Designing a small binder for bacterial phosphopantetheine adenylyltransferase

The starting design was a 64-residue minibinder directed against phosphopantetheine adenylyltransferase, a bacterial enzyme of coenzyme A biosynthesis.

Target sequence: MRRAVCPGSYDPVTNGHLDIIERASKLFDEVVVAVLINKSKKSLFSVEERLEMLREVTEPWPNVRIDAWHGLLVDYCRTNGIGAIVKGLRAVSDFDYELQMAQMNQQLSGVETMFMSTNPQYSFLASSLVKEVATYGGDVSDLVPAKIEQRLRERLAERA

Starting binder sequence: QATVEDVLEVAQFAEEFRKYWEENGFEVTVQLGTEEEITGQPSKYPPPGYPVAYIVVRKKESSQ

The two are predicted to dock like this:
């Protein structure tokens, strides 16, 4: 069984993330979307909220599982029989950092890393940009699924 | 326009970086083409004909 992990914060999940997850689901027998728990990082949504949103938007892909993890990603991969980490790349600056991390992960565990360039439509897209645009009243309907947009609008109105 | 250029820049940079890291015991595989050419899967996103890059990094086996 070829099993991959798509790690990230997913705060919230974007159409750029979903592009990568869907493409991974076609290449691997099982894909785990793993929300990394980082207690020192401020987030717009709780871990449980992000897991719920991910389950909703990945429902069409039956070989996709949603999980959360604390600690080293390579330890998570070893424990769960995951041989590949899949990540999207948006720009060259992201690639330098991600390539260094892939080399470290491979050194420690033998887990390979596959980078996929993002859909050109989403090459600029990050959760932080979605949050910023929505905060200023901008239209994010093309950047996230409708269910995610609704939750984002509700959360931002609560914190206004 | 800029998004296509970003993909090509990533692929070009990865090829240059590949040479460096292969000297250090890593295998970096770079594929540039359409989604269908690389994966054999039809593509809805990115649109057909748009370039994508797939970059795989793994440690070389000592028996290689």
């Amino acid at each position: 069984m070829r099993r991959a992990v798509c790690p990230g914060s997913y705060d919230p999940v974007t159409n750029g993330h979903l592009d990568i997850i869907e493409r991974a689901s076609k290449l691997f027998d099982e894909v785990v979307v793993a929300v990394l728990i980082n207690k020192s990082k401020k987030s717009l949504f709780s871990v449980e909220e992000r897991l719920e949103m991910l389950r909703e938007v990945t429902e069409p892909w039956p070989n996709v599982r949603i999980d959360a993890w604390h600690g080293l990603l390579v330890d998570y991969c070893r424990t769960n029989g995951i041989g590949a980490i899949v990540k999207g790349l948006r720009a060259v600056s992201d690639f330098d950092y991600e390539l260094q991390m892939a080399q470290m992960n491979q050194q420690l565990s033998g887990v390979e890393t596959m980078f996929m360039s993002t859909n050109p439509q989403y090459s600029f897209l990050a959760s932080s940009l979605v949050k910023e645009v929505a905060t200023y009243g901008g239209d994010v309907s093309d950047l996230v699924p409708a269910k995610i947009e609704q939750r984002l609008r509700e959360r931002l109105a609560e914190r206004a | 326009q800029a998004t296509v250029e970003d993909v090509l820049e990533v692929a070009q940079f990865a090829e240059e970086f590949r040479k460096y890291w292969e000297e250090n015991g890593f295998e970096v595989t770079v594929q540039l083409g359409t989604e269908e050419e690389i994966t054999g899967q039809p593509s809805k996103y990115p649109p057909p004909g748009y370039p994508v890059a797939y970059i795989v990094v793994r440690k070389k086996e000592s028996s290689q």

Every structure and outcome described here was computed, and no binding was measured.

The binder's second strand lay alongside a target strand, with A53, I55 and V57 forming backbone hydrogen bonds to target S117, F115 and T113. Binder Y54 hydrogen-bonded to target R23 and rested against L27, M114 and M116. Salt bridges joined binder E35 to target R23 and binder R58 to target E112. In a binder loop, Y45 and P46 touched target N119, and Y50 touched target P120. Each trial edited the baseline, meaning the best design up to that point.

Trial 1. F13W+Y50K was predicted to be unfavorable for binding. Binder F13, in the first helix, had made no consistent target contact, while Y50 had rested on target P120. The variant could not be placed reliably on the target. Either the bulkier tryptophan or the loss of a ring against proline may have been responsible.

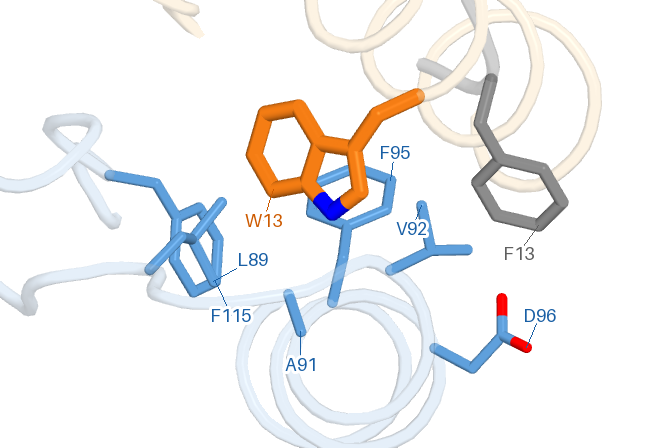
F13W near target L89, F95 and F115, with the variant laid onto the earlier pose (old side chain gray, new orange, target residues blue). Each close-up shows one of several predicted models, with close polar atoms joined by dashes; the discussion ignores those that don't recur across predictions.

Trial 2. With F13M+Y45R, predicted affinity improved, and the pair entered the baseline. Methionine reached target L89 and S117, perhaps because its flexible chain could settle where a rigid ring could not. Loop residue 45 exchanged its contact with target N119 for one with D19, an acidic neighbor suited to arginine. The edits' separate contributions were unresolved.

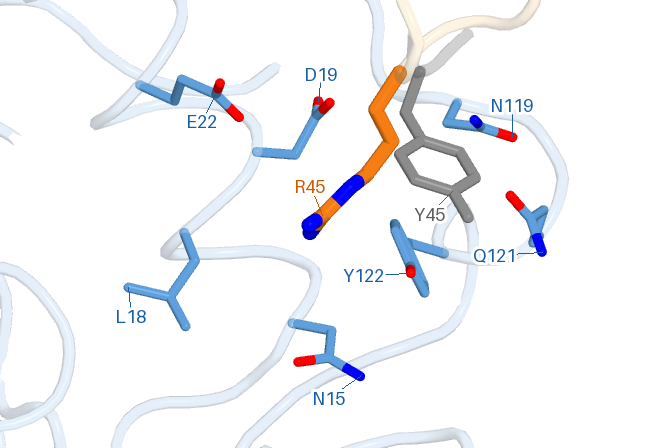
Y45R beside target D19, E22 and N119.

Trial 3. Carrying A53Y+I55D, the modelled complex appeared far less stable than the baseline. Both positions had paired with the target strand, at S117 and F115, and the variant had no dependable pose. A large ring could crowd this junction, and aspartate is poorly suited to a strand with nonpolar surroundings.

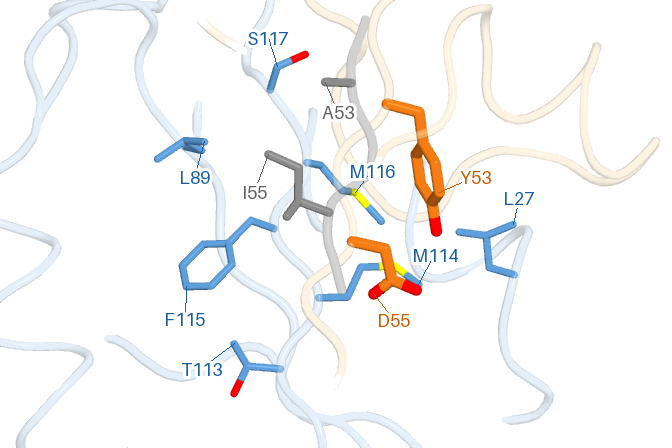
A53Y and I55D near target F115, M116 and S117, with the variant laid onto the earlier pose.

Trial 4. Y20L+E35Q+Y54K had an unfavorable computed effect on binding. Binder Y20 had touched target F95, E35 had formed a salt bridge with target R23, and Y54 had both bonded to R23 and covered a hydrophobic patch. No reliable pose remained. Removing a negative charge and adding a positive one beside that arginine plausibly hurt, though no edit was isolated.

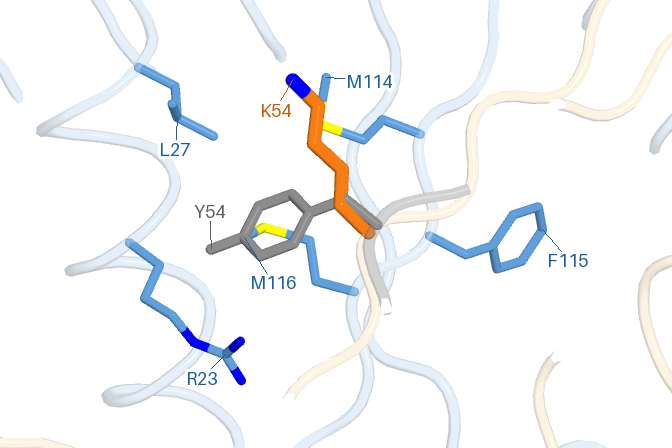
Y54K among target R23, L27, M114 and M116.

Trial 5. The binder with Y20K+W21I+Y50F was expected to bind about as tightly as the baseline, which was retained. In the first helix, K20 kept the contact with target F95 and added a salt bridge to D96. Binder W21 had lain against target E98, M101 and A102, whereas isoleucine only grazed L99, so gain and loss may have cancelled. F50 still touched target P120 without a hydroxyl.

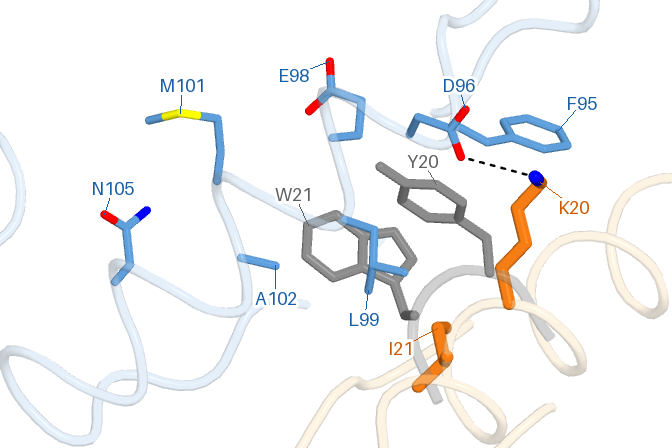
Y20K and W21I facing target F95, D96, L99 and A102.

Trial 6. Predicted binding worsened with Y54A+I55V, and the binder could not be positioned with confidence. Alanine lacks both the hydroxyl that had bonded to target R23 and the ring that had covered L27, M114 and M116. That loss seemed the likelier cause, although the shortening of residue 55, paired with target F115, may have contributed.

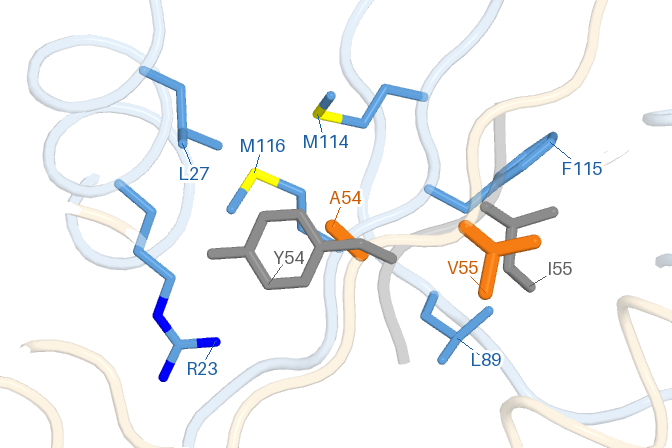
Y54A and I55V near target R23, L27, F115 and M116.

Trial 7. The prediction for Y20F+Q41G+A53L was unfavorable. Binder residue 20 lost its steady contact with target F95, and glycine at loop position 41 gave up both packing and a hydrogen bond with target K26. L53 preserved the backbone bonds to target S117 but gained no contact for its extra bulk. Any of the three could have contributed.

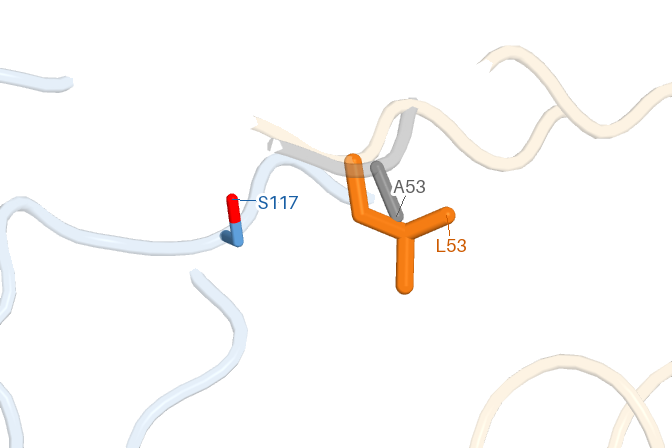
A53L beside target S117.

Trial 8. R18K+W21F+R45Y improved the computed affinity and became the baseline. Binder residue 18 made no regular target contact in either form. The smaller ring at 21 kept target E98 and traded M101 and A102 for L99, which binder F26 now also touched. The restored Y45 met target E22 and Y122 as well as D19. Better seating of these rings was a plausible explanation.

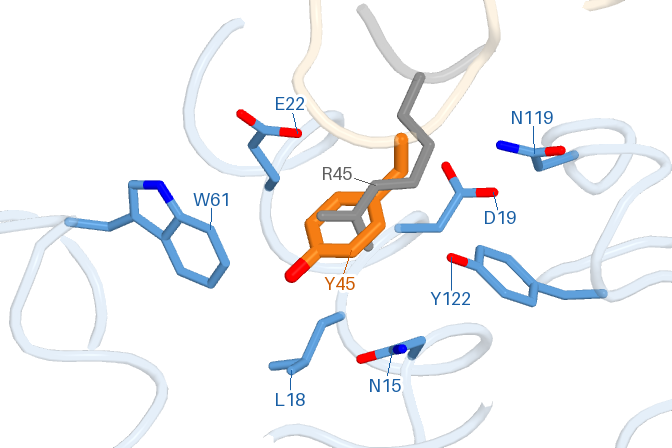
R45Y among target D19, E22 and Y122.

Trial 9. With A53V, the predicted complex appeared less stable than the baseline. Valine kept the backbone bonds to target S117 and added side-chain packing there. Binder Y45 gained target N119, but Y54 lost its packing against target R23. Since tyrosine and leucine at 53 had also appeared in poorer variants, this position probably had little room to spare.

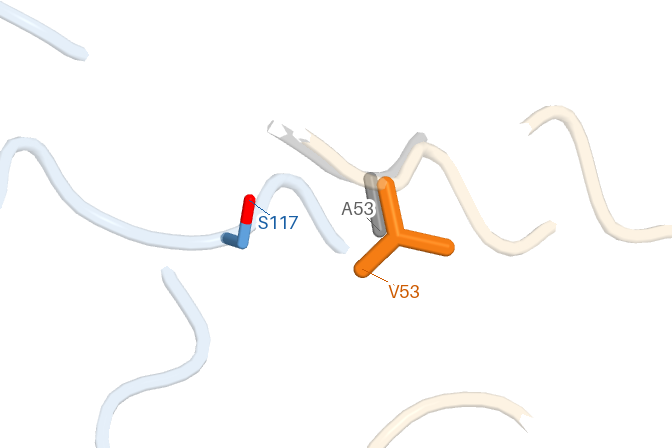
A53V against target S117.

Trial 10. Y45F had a favorable predicted effect and was carried forward. Without its hydroxyl, the ring moved from target D19, E22 and Y122 to R23, T118, N119 and P120. Binder K44 gained a salt bridge to target E22, though it also approached the like-charged K26, and E35, P46 and Y54 lost packing against target R23. The ring may have been easier to bury with no polar group to satisfy.

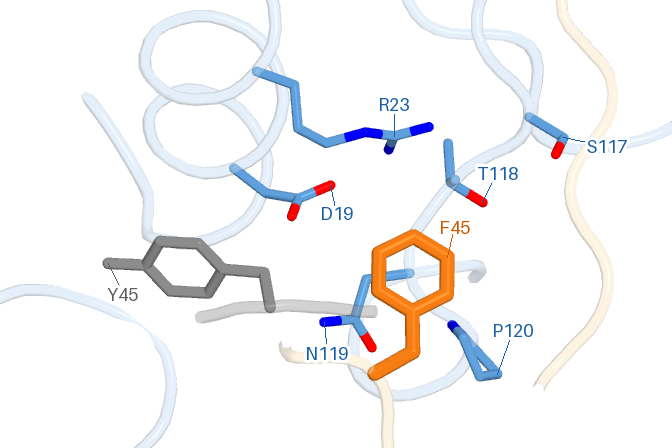
Y45F near target R23, T118, N119 and P120, with the old binder laid onto the new pose.

Trial 11. The binder with M13L+Y54L was expected to bind far less tightly than the baseline. L13 kept methionine's contacts with target L89, A91 and F95 and added V92. L54 still covered target L27, M114 and M116 but could not hydrogen-bond to R23, and the salt bridge from binder K44 to target E22 also vanished. The result suggested that hydrophobic packing alone was insufficient at 54, although M13L was not tested separately.

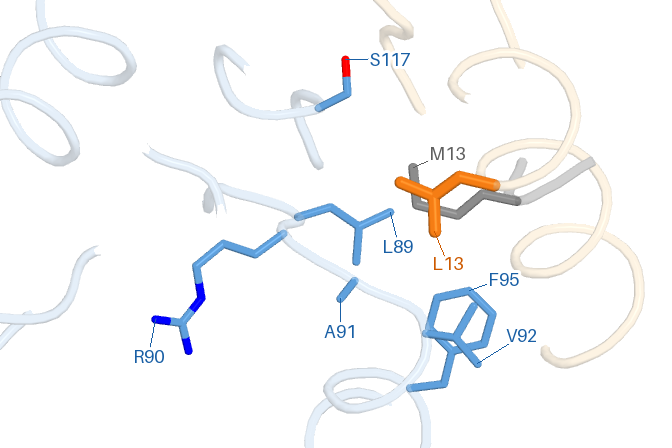
M13L among target L89, A91, V92 and F95.

Trial 12. Predicted binding worsened sharply with E16F+E35D. Binder E16 had only brushed target V92 and F95, whereas phenylalanine packed against F95. In the second helix, D35 formed salt bridges with target K26 as well as R23. Elsewhere, binder K44 lost its bridge to target E22 and F45 shifted, but the contacts did not explain so large a decline.

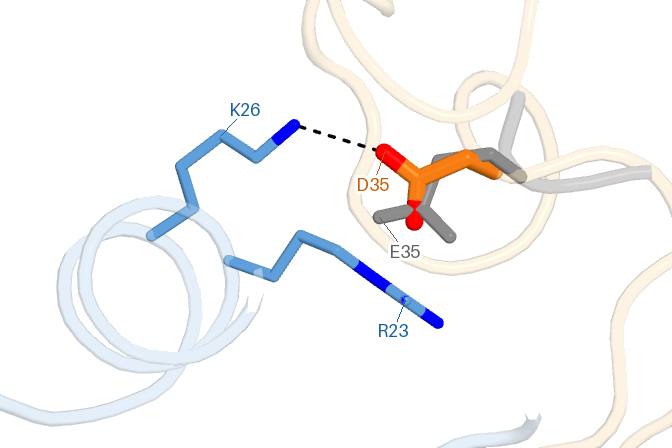
E35D facing target R23 and K26.

Trial 13. Q41E was computed to be unfavorable. Glutamate touched target K26 as glutamine had, but formed no salt bridge despite the complementary charge. Binder E35 and Y54 regained packing on target R23, while F45 lost T118 and N119. The new charge may have disturbed the loop's seating.

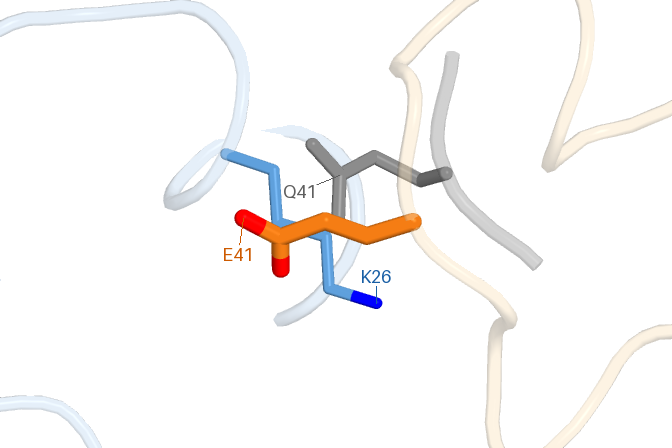
Q41E beside target K26.

Trial 14. With Y20L+P46I, predicted affinity improved, giving a new baseline. Leucine kept the nonpolar contacts with target F95 and L99 while giving up a hydrogen bond to D96. Residue 46 moved from target Q121 to R23 and N119. Binder P42 and S43 gained hydrogen bonds to target K26 and E22, respectively, although K44 lost its salt bridge. Replacing proline may have freed the loop to fit better, but neither edit was tested alone.

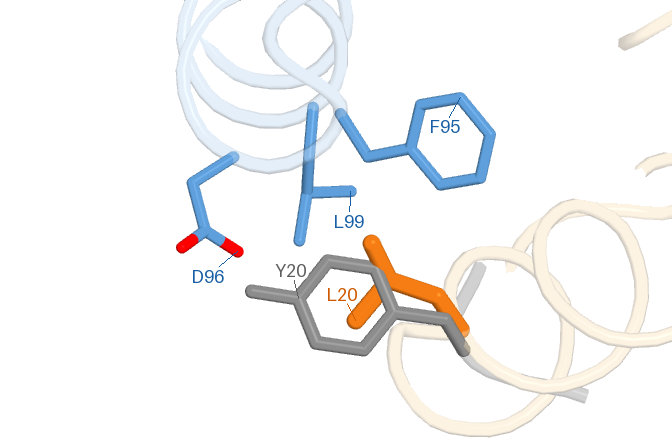
Y20L near target F95, D96 and L99.

Trial 15. Carrying F26I, the modelled complex appeared less stable than the baseline. This ring on the binder's first strand had spanned target L99, A102 and Q103, whereas isoleucine reached only Q106. New contacts arose near the binder's N-terminus, but M13 and F17 lost target L89, and F17 also lost F95. The phenylalanine probably helped seat the neighboring helix.

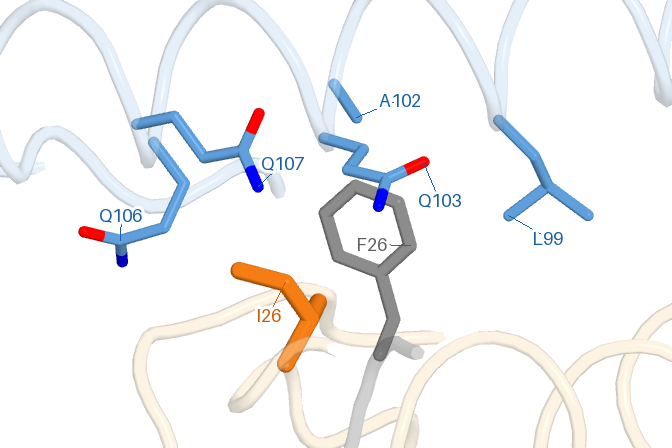
F26I near target L99, A102, Q103 and Q106.

Trial 16. Q41M+S43G had essentially no computed effect and was not kept. Methionine retained contact with target K26 and added a backbone hydrogen bond to it. Glycine lost serine's hydrogen bond to target E22 and its packing on R23, while binder E35 gained a salt bridge to target K26. These changes may have offset one another.

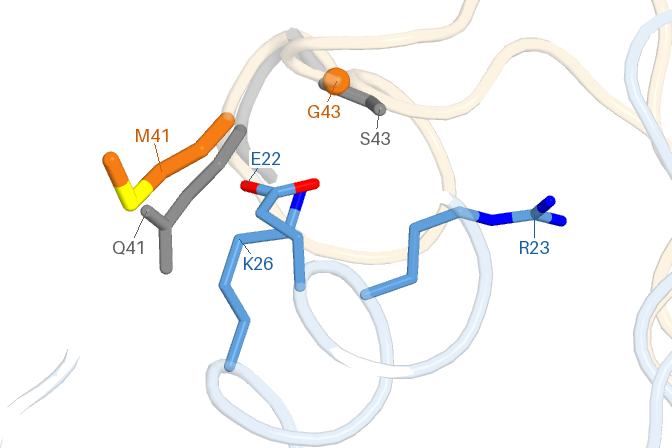
Q41M and S43G beside target E22, R23 and K26.

Trial 17. The binder with F17Y+V52A was expected to bind less tightly than the baseline. Tyrosine touched the same target residues as phenylalanine, L89, F95 and F115, and strand residue 52 remained marginal to the interface. Binder L20 lost target L99, and S43 and Y54 lost packing on target R23. Placing a hydroxyl in a hydrophobic cluster may have been costly, as may trimming the strand's valine.

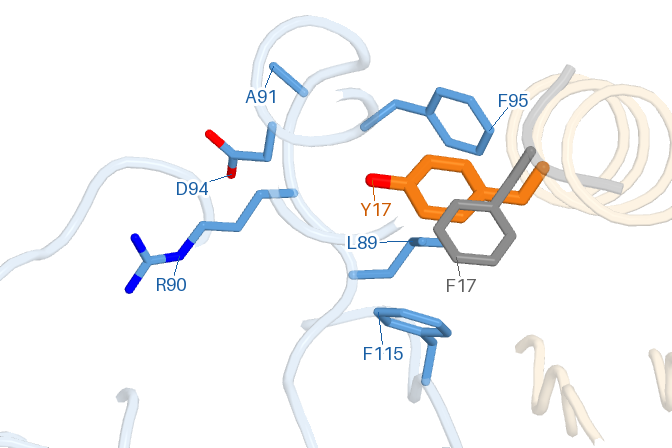
F17Y among target L89, F95 and F115.

Trial 18. Predicted binding worsened greatly with Y50R+V57D. Arginine still touched target P120. Aspartate kept the backbone pairing with target T113 but lost valine's packing on F115, and binder K59 lost its hydrogen bond to target Q106. A charge beside that aromatic ring was the likelier cause, though the arginine could not be cleared.

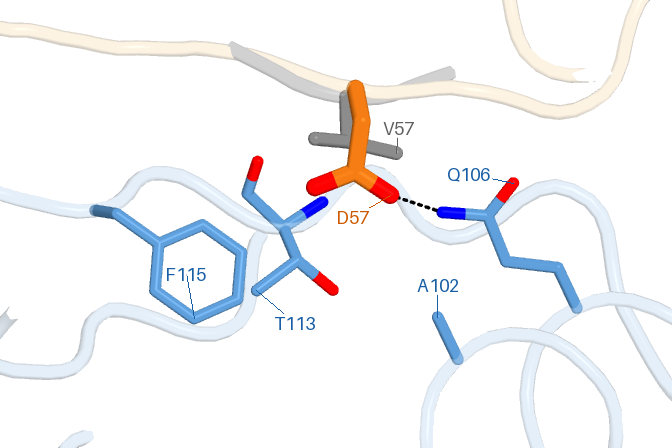
V57D near target Q106, T113 and F115.

The best design overall came from trial 14 and carried F13M+R18K+Y20L+W21F+Y45F+P46I relative to the start. It was predicted to bind far better than the starting design, with a confidently modelled interface.

Final binder sequence: QATVEDVLEVAQMAEEFKKLFEENGFEVTVQLGTEEEITGQPSKFIPPGYPVAYIVVRKKESSQ

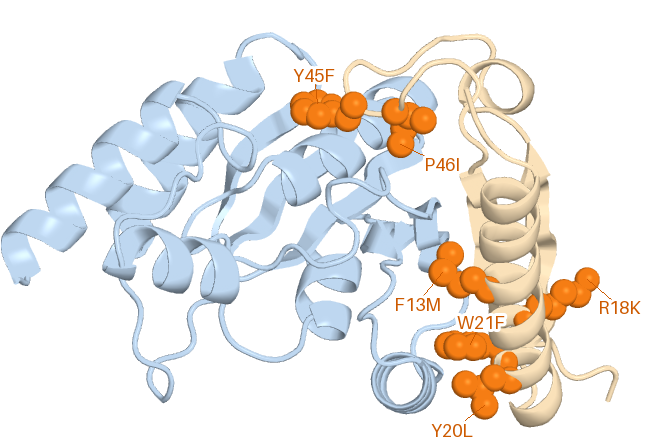
The final complex, with the target pale blue, the binder pale orange and the side chains that differ from the start as orange spheres.

For this target, the predictions favored a strand paired with target T113, F115 and S117, with small alanine at binder position 53 and nonpolar branched residues at 55 and 57. Tyrosine at 54 supplied both hydrophobic cover and a hydrogen bond to target R23, and every variant replacing it fared worse. Binder E35 and R58 provided complementary charges for target R23 and E112.

They also favored nonpolar side chains, binder M13, F17, L20, F21 and F26, over the surface formed by target L89, F95, L99, A102 and F115. In the loop they favored phenylalanine at 45, which finally lay among target N15, L18, D19, E22, W61 and Y122, with isoleucine at 46 against target R23 and N119. The clearest things to avoid were enlarging residue 53, replacing the ring at 26 with isoleucine and adding acid at 41. Evidence from combined edits also argued against aspartate in the pairing strand and a hydroxyl at 17.